Fitting a nanobody to an acidic face of YbeY

How does a protein grip a surface crowded with negative charge? The site considered here, on the gammaproteobacterial endoribonuclease YbeY, is rich in aspartate and glutamate, with aromatic and aliphatic side chains scattered among them. A binder has to cover the greasy groups while leaving the carboxylates with partners or with access to water. Our binder is a nanobody, and all the structures and binding outcomes that follow are computed, not measured.

The target sequence is: MSTIVIDYQTESIPDDWLYPAEWRIQRWLDCALTVLAIDEALEVTIRLVDNDEITELNAEYRGKNAPTNVLSFPCDWDLPEEPRLLGDIVIAVQIVNQEAKAQKKKMEQHWAHMTIHGLLHLLDYDHIEEKEAQIMEDLERTILAQLGFPDPYCA

The starting nanobody is: QVQLQESGGGLVQAGGSLRLSCTASGRSFSLYIMGWFRQAPGKDREFVAAIYGRGTYTDNAGSVKGRFTISRDNAKNTVYLQMNSLKPEDTAVYYCAAKLYRRSLRAEDFRYWGQGTQVTVSS

Co-folded model of the target and the binder:
Amino acid sequence: MSTIVIDYQTESIPDDWLYPAEWRIQRWLDCALTVLAIDEALEVTIRLVDNDEITELNAEYRGKNAPTNVLSFPCDWDLPEEPRLLGDIVIAVQIVNQEAKAQKKKMEQHWAHMTIHGLLHLLDYDHIEEKEAQIMEDLERTILAQLGFPDPYCA
Amino acid sequence: QVQLQESGGGLVQAGGSLRLSCTASGRSFSLYIMGWFRQAPGKDREFVAAIYGRGTYTDNAGSVKGRFTISRDNAKNTVYLQMNSLKPEDTAVYYCAAKLYRRSLRAEDFRYWGQGTQVTVSS
């Protein structure tokens, strides 16, 4: 039984671009919450964008005039109501697909990794310090392994 | 870049109702936190209400709680402020504002602003 509601936004990209169906995203996030032992009701926005849109968002949010594969916008409103709003995961469809091809990974494998990576950032995990990066990477490996995917950090 | 345009202001008698609208230009509207602020003559701009993404989460200033309702229509890139039971102290210029992310709902944390619409409540 899922405890996370997904606002899946695909309106800004062409319908014929390759991206995961919502039920796959739901499955990945449900698995992540199980591994993390989170049972509270949550909501997340996942917005799929092109390179131009993510460049604009990256410039506004991080001051970088460049595209990136994933942006996470945590929501820090102190709201009393459930579900708890985690924030937004914004994914550049072109970049993620190009990375999967360049790294010789199946599309689903790389998308699952990017989505879980974005979720962990919303939950305030960070890989800036070496110890914290190892914790985050180990969680990603554990979640992906439970979904049947190989270690994303294995060359 | 977001451009905001308010409409719907005017003169209304105390106890009356008014609905403000704000249209936004640009894409990614559904990612923005949208807010309403107001400024009475000689006073600082104050927070009125805010609404997140899909419209599930809202916050209202204590002075308007129960009387004002913020809502949004993401298909029309529009945010609304329904103002009921208006009082003379609600007289102000009302501003629409937008931001992508921030912990607080203070005016200094909002990046984009409309030009404002006057609301006047007569006794």

Residues are numbered sequentially along each chain, without an antibody numbering scheme. Each design is compared with the template, meaning the best design so far.

What happens when the nanobody's Tyr101, in CDR3, goes to Gly? Predicted affinity rises. The tyrosine rests against the target's Tyr61, whereas glycine only grazes target Phe73 and Pro74, and the binder's Arg111 now meets target Glu60. Perhaps the ring costs more in crowding or loop strain than its contact repays. This design becomes the template.

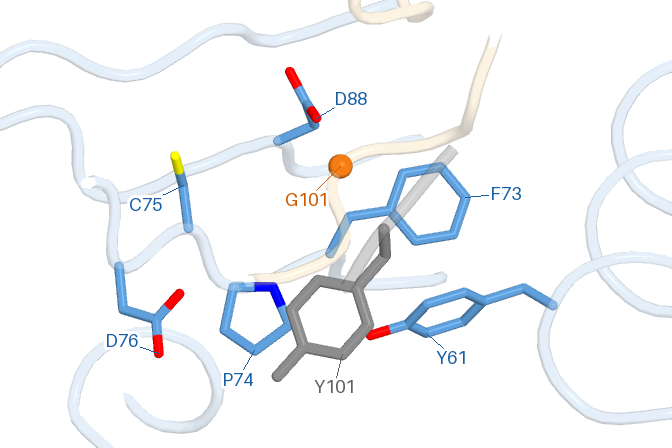
Tyr101 to Gly near target Tyr61, Phe73 and Pro74, with the old side chain in gray, the new one in orange and target residues in blue. Dashes in these pictures mark polar contacts in a single prediction; the text goes by what most predictions agree on, which may be fewer bonds.

How does the binder respond to Tyr32 to Ile, Arg54 to Leu and Leu100 to Ile, one replacement in each CDR? It is far less likely to bind, by the model. No reliable complex emerges, so we can only ask what is given up. Tyr32 hydrogen-bonds to target Glu60 and Arg54 forms a salt bridge with target Glu43, and a hydrocarbon side chain can do neither. Leu100 lies against target Leu57, Glu60, Tyr61 and Phe73, where branching nearer the backbone may fit badly. The blame cannot be divided, and the template stays.

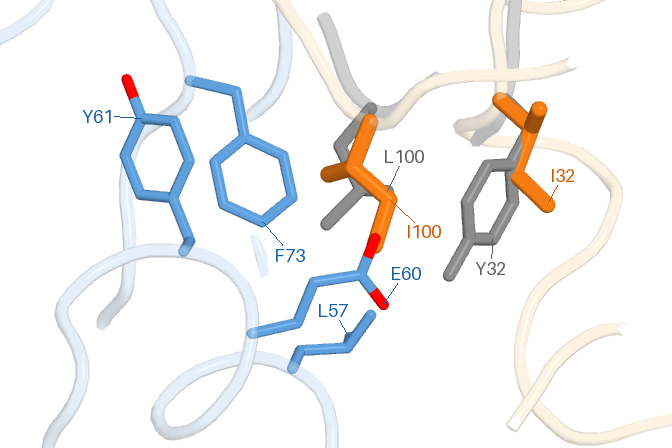
Leu100 to Ile and Tyr32 to Ile, laid onto the earlier design's pose, beside target Leu57, Glu60, Tyr61 and Phe73.

What about Tyr57 to Arg in CDR2, together with Arg102 to Gly and Ser104 to Gly in CDR3? The combination is expected to help. Arg57 loses the tyrosine's hydrogen bond to target Glu43, but keeps the contact with Leu85 and the bond to the Pro83 backbone, and adds a salt bridge to Glu81. Arg102 only brushes target Trp77, while Gly102 makes a backbone-to-backbone hydrogen bond with Pro74. Position 104 goes from no lasting contact to a faint one with target Asp76. A cation beside an acidic loop and a more pliable CDR3 are both plausible reasons, but neither is tested alone. All three replacements are carried forward.

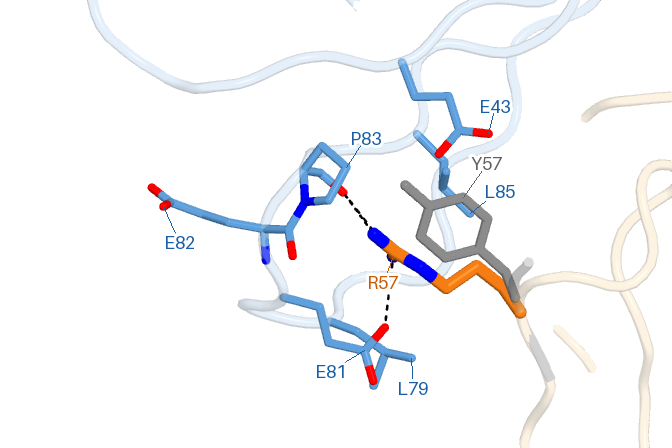
Tyr57 to Arg among target Glu43, Glu81, Pro83 and Leu85.

What does Ile33 to Val do in CDR1? It is expected to enhance affinity greatly. Both side chains sit against the target's Trp77, so the local contact does not explain the gain. Elsewhere, the backbone of binder Arg27 gains a hydrogen bond to target Arg47, Leu100 gains packing on Tyr61, and Arg57 switches its salt bridge from Glu81 to Glu43. Removing one carbon may let the whole binder settle more comfortably. Val33 enters the template.

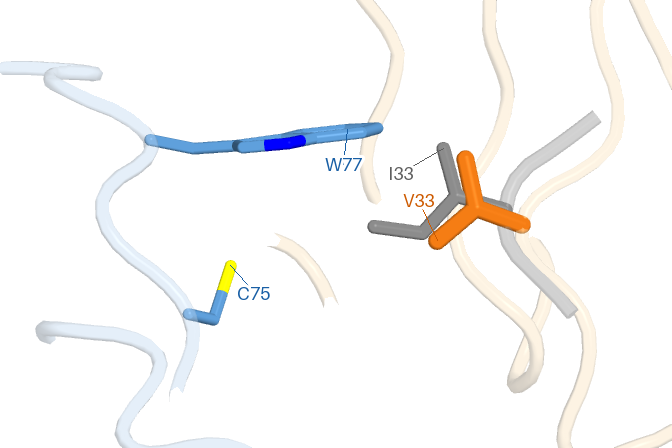
Ile33 to Val next to target Cys75 and Trp77.

Suppose we take Tyr52 to Asn, in CDR2: what follows? Predicted affinity falls. The tyrosine lies among target Cys75, Trp77, Leu85, Gly87 and Asp88, and hydrogen-bonds to Asp88. Asparagine retains only Trp77 and Leu85, and the binder's Leu100 also loses target Leu57 and Tyr61. Asparagine can make hydrogen bonds, but it is probably too short to fill this space and reach the carboxylate. We keep Tyr52.

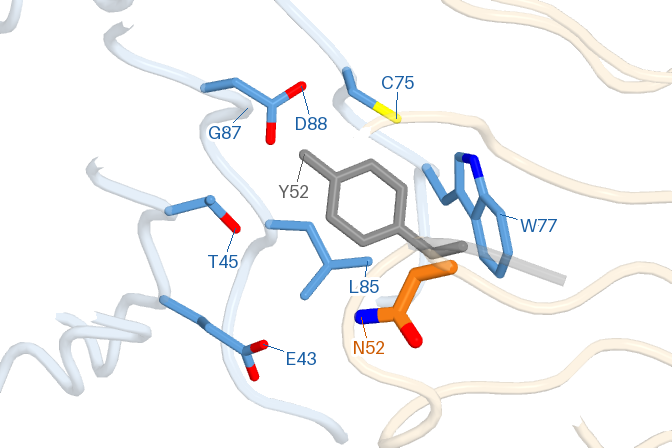
Tyr52 to Asn with target Cys75, Trp77, Leu85 and Asp88.

And Leu105 to Asn, in CDR3? This design is a poorer predicted binder. Leucine packs against target Trp77, while asparagine finds no stable partner. The binder's Val33 also loses Trp77, and Tyr52 loses its bond to target Asp88. The two side chains are similar in size, which suggests that nonpolar character is what matters beside the indole ring. Leu105 remains.

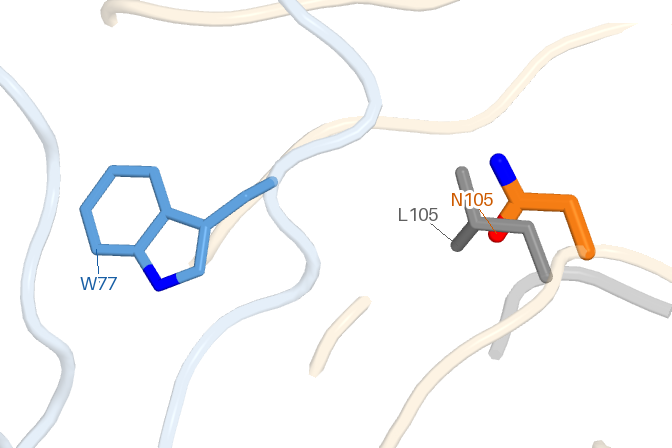
Leu105 to Asn beside target Trp77.

What comes of exchanging one aromatic for another in CDR1, Tyr32 to Trp? The replacement is expected to hurt badly. Tryptophan still leans on target Glu60, but the hydrogen bond is gone. CDR3 changes its contacts too: Leu100 leaves target Leu57 and Glu60, and Gly102 loses its backbone bond to Pro74. New salt bridges, from binder Lys99 to Asp76 and from Arg111 to Glu60, do not make up the difference. The position seems to need both the size of tyrosine and its hydroxyl, and the template is unchanged.

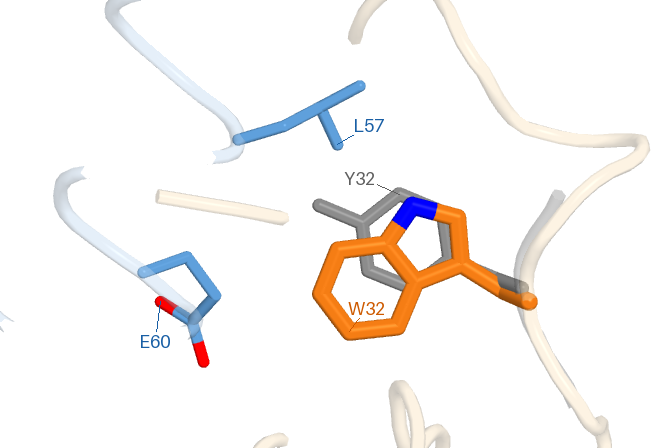
Tyr32 to Trp near target Leu57 and Glu60.

How do Tyr52 to Arg in CDR2, and Leu100 to His and Arg103 to Lys in CDR3, fare together? Predicted affinity falls steeply, and the model cannot place the binder with confidence. In the template, Tyr52 and Leu100 both cover largely nonpolar patches, where more polar groups may be costly to bury. Arg103 runs along target Pro74, Cys75 and Asp76 and pairs with Asp124; lysine keeps the charge but lacks the flat guanidinium group. Any of these could be responsible, and none is kept. Added positive charge is no guarantee, even on an acidic target.

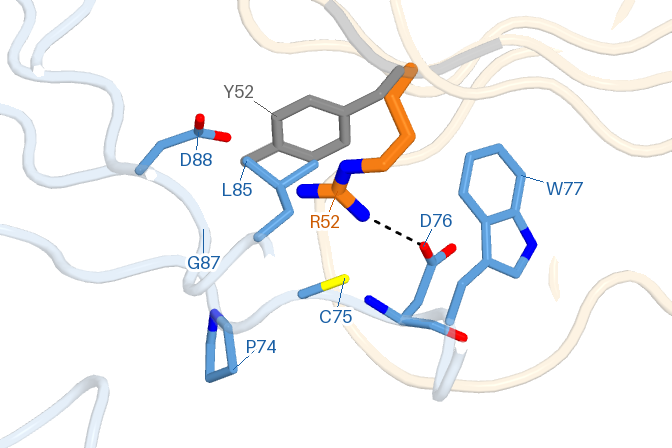
Tyr52 to Arg with target Cys75, Trp77, Leu85 and Asp88.

What is the effect of Arg111 to Phe, in CDR3? Predicted affinity is about the same. Arginine rests on target Glu60 without a salt bridge, and phenylalanine only skims Glu60 and Tyr61. That such different side chains do equally well suggests that this position contributes little. The template retains Arg111.

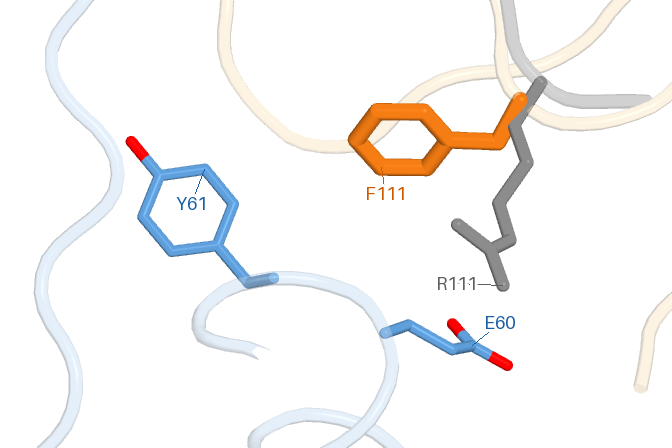
Arg111 to Phe beside target Glu60 and Tyr61.

Now consider Arg27 to Glu in CDR1, Thr56 to Val in CDR2 and Leu100 to Phe in CDR3. What do they do? They are expected to reduce affinity sharply, and no dependable pose is found. Arg27 forms a salt bridge with target Asp50 and lies against Glu53, so a glutamate there would face like charges. Thr56 has only a glancing contact with target Glu43, while phenylalanine may overfill the space that Leu100 occupies. Charge reversal is a natural suspect, but it is not isolated, and all three are dropped.

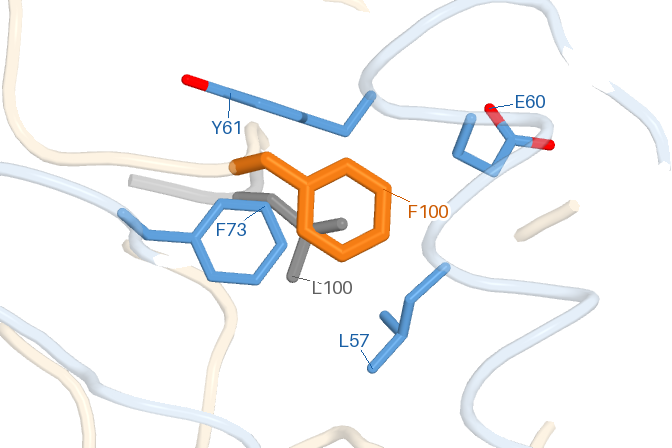
Leu100 to Phe against target Leu57, Glu60, Tyr61 and Phe73.

What about an extra methyl group in CDR1, Ser28 to Thr? The design is less likely to bind, by the model. Serine hydrogen-bonds to target Glu53, whereas threonine merely packs against Glu53 and Leu57. Farther off, binder Arg57 trades its salt bridge with Glu43 for a bond to the Glu81 backbone. The methyl may keep the hydroxyl from pointing at the carboxylate. Ser28 stays.

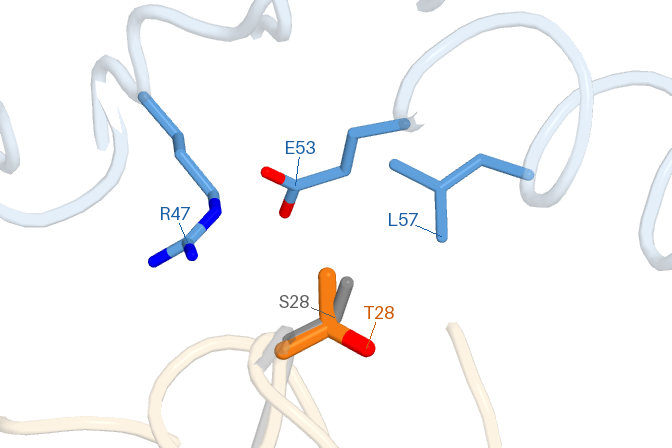
Ser28 to Thr near target Arg47, Glu53 and Leu57.

Staying in CDR1, how does Leu31 to Phe turn out? It is expected to hurt. Leucine nestles among target Arg47, Leu57, Asp88 and Val90, and phenylalanine touches all of these and Phe73 besides. However, binder Arg27 loses its backbone bond to Arg47, and Arg103 loses contact with Cys75. The ring may prop the binder out of position, so touching more of the target need not mean fitting it better. We hold on to Leu31.

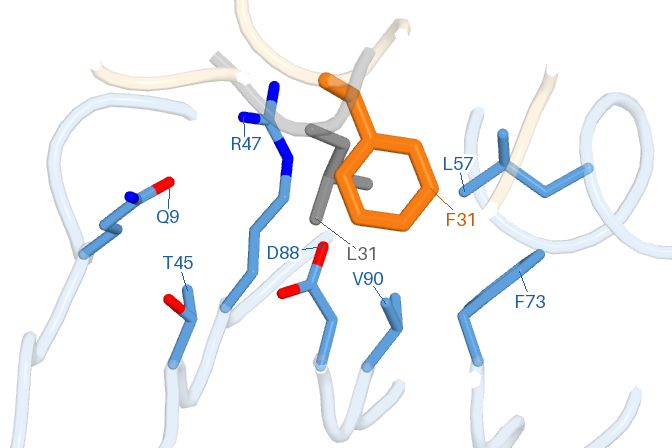
Leu31 to Phe among target Arg47, Leu57, Phe73, Asp88 and Val90.

What if Ser30 to Asn in CDR1 is paired with Asp59 to Trp in CDR2? The result is a better predicted binder. Ser30 hydrogen-bonds to target Gln9, Glu11 and Arg47; Asn30 keeps Glu11, bonds to Gln9 through its backbone and lets go of Arg47. Asp59 scarcely reaches target Trp77, but Trp59 spreads over Trp77, Asp78 and Leu79. Removing a negative charge near an acidic loop while covering its nonpolar residues makes chemical sense, though this comparison cannot apportion the credit. Both replacements join the template.

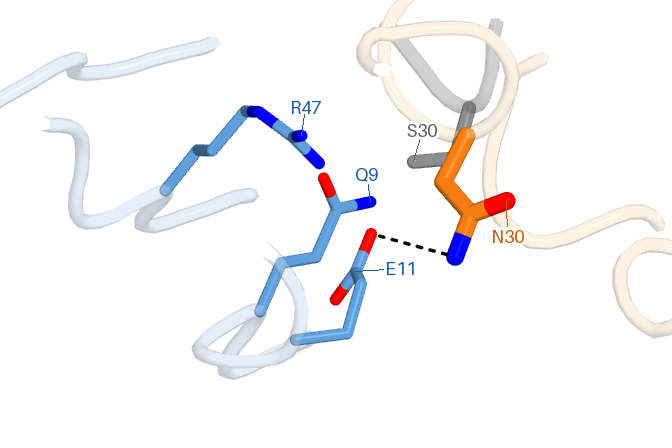
Ser30 to Asn with target Gln9, Glu11 and Arg47.

What happens if we take Asn30 to Ser again and leave Trp59 in place? Predicted affinity drops. Serine restores its hydrogen bonds with target Gln9, Glu11 and Arg47, yet the binder's Trp59 loses its packing on target Trp77. So Asn30 does contribute in this background, although its local bonds do not show why. It may favor a seating that suits the tryptophan, and it is retained.

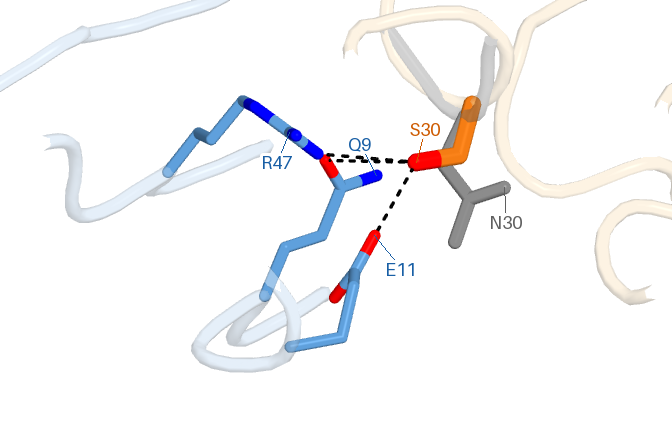
Asn30 to Ser with target Gln9, Glu11 and Arg47.

On this template, what do Tyr52 to Asn in CDR2 and Lys99 to Gly in CDR3 produce? A poorer predicted binder. Asn52 gives up the tyrosine's packing and its bond to target Asp88, and only brushes Glu43 and Leu85. Binder Ala50 also loses target Trp77. Position 99 makes no persistent contact as either residue. The result agrees with the earlier test of Asn52 alone, though an effect of glycine on the loop cannot be excluded. Neither replacement is adopted.

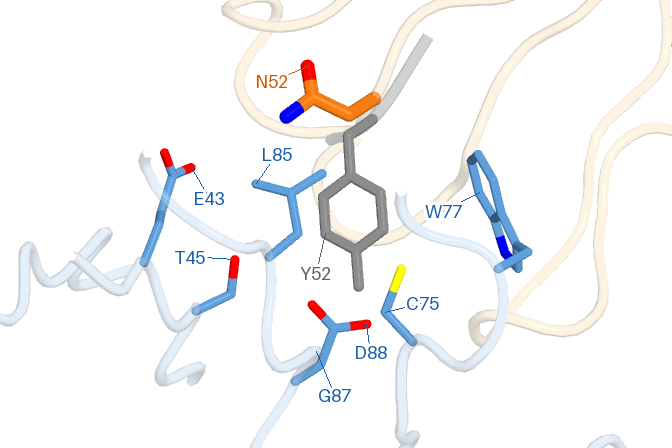
Tyr52 to Asn near target Glu43, Trp77, Leu85 and Asp88.

How does the nanobody do with Arg27 to Gly in CDR1, plus Gly101 to Phe and Arg111 to Ser in CDR3? It is much less likely to bind, by the model, which settles on no convincing complex. Glycine cannot supply the salt bridges from Arg27 to target Asp50 and Glu56. Phe101 puts a ring close to target Phe73, Pro74 and Asp88, at a position where removing one was favorable. Ser111 replaces an arginine that rests on Glu60 and earlier seemed dispensable. The first two look the likelier causes, but that is inference, and the template stands.

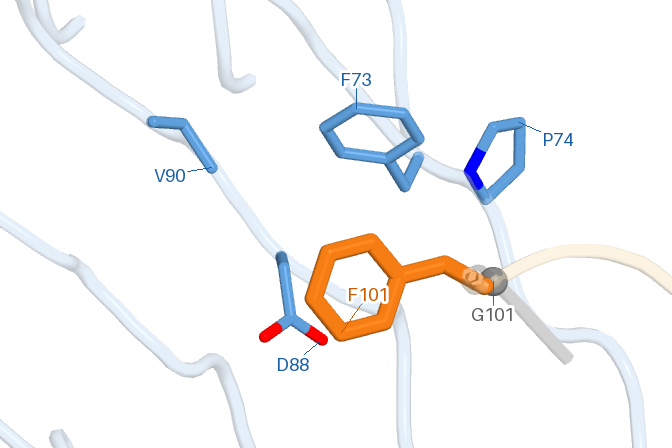
Gly101 to Phe beside target Phe73, Pro74, Asp88 and Val90.

The best design overall is therefore the template carrying Asn30, Val33, Arg57, Trp59, Gly101, Gly102 and Gly104. It is a far better predicted binder than the starting nanobody, and its interface is modelled with confidence.

Its sequence is: QVQLQESGGGLVQAGGSLRLSCTASGRSFNLYVMGWFRQAPGKDREFVAAIYGRGTRTWNAGSVKGRFTISRDNAKNTVYLQMNSLKPEDTAVYYCAAKLGGRGLRAEDFRYWGQGTQVTVSS

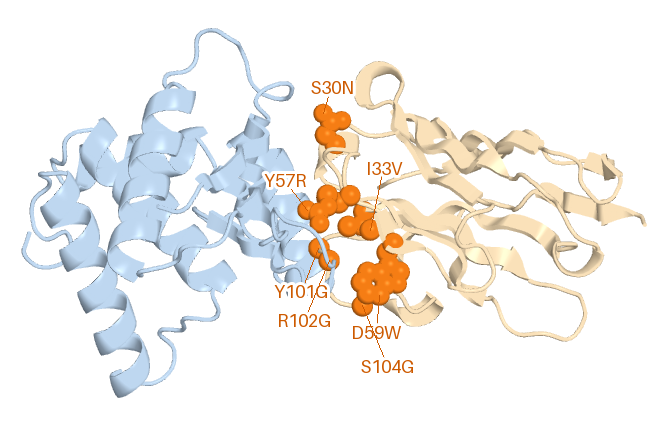
The whole final complex, with the target in pale blue, the binder in pale orange and the side chains that differ from the start as orange spheres.

What, then, does this target want? The predictions favor nonpolar side chains of carefully matched size. Around target Trp77, that means valine at binder position 33 and leucine at 105, with Trp59 alongside, though its separate worth is untested. Around target Leu57 and Phe73, it means leucine at 31 and probably at 100, which is varied only together with other positions. Glycine is preferred at 101, and the glycines at 102 and 104 accompany a CDR3 whose backbone bonds directly to the target.

For the acids, the predictions favor well-placed hydrogen-bond donors: Tyr52 for target Asp88, Tyr32 for Glu60, Ser28 for Glu53 and Asn30 for Glu11. Binder arginines at 27, 54 and 103 supply salt bridges, and Arg57 bonds to the target's backbone, although none is tested singly; position 111 appears tolerant. The modelled results argue against extra bulk at 28, 31, 32, 33 and 101, against asparagine at 52 or 105, and against assuming that another contact or salt bridge will make up for a disturbed fit.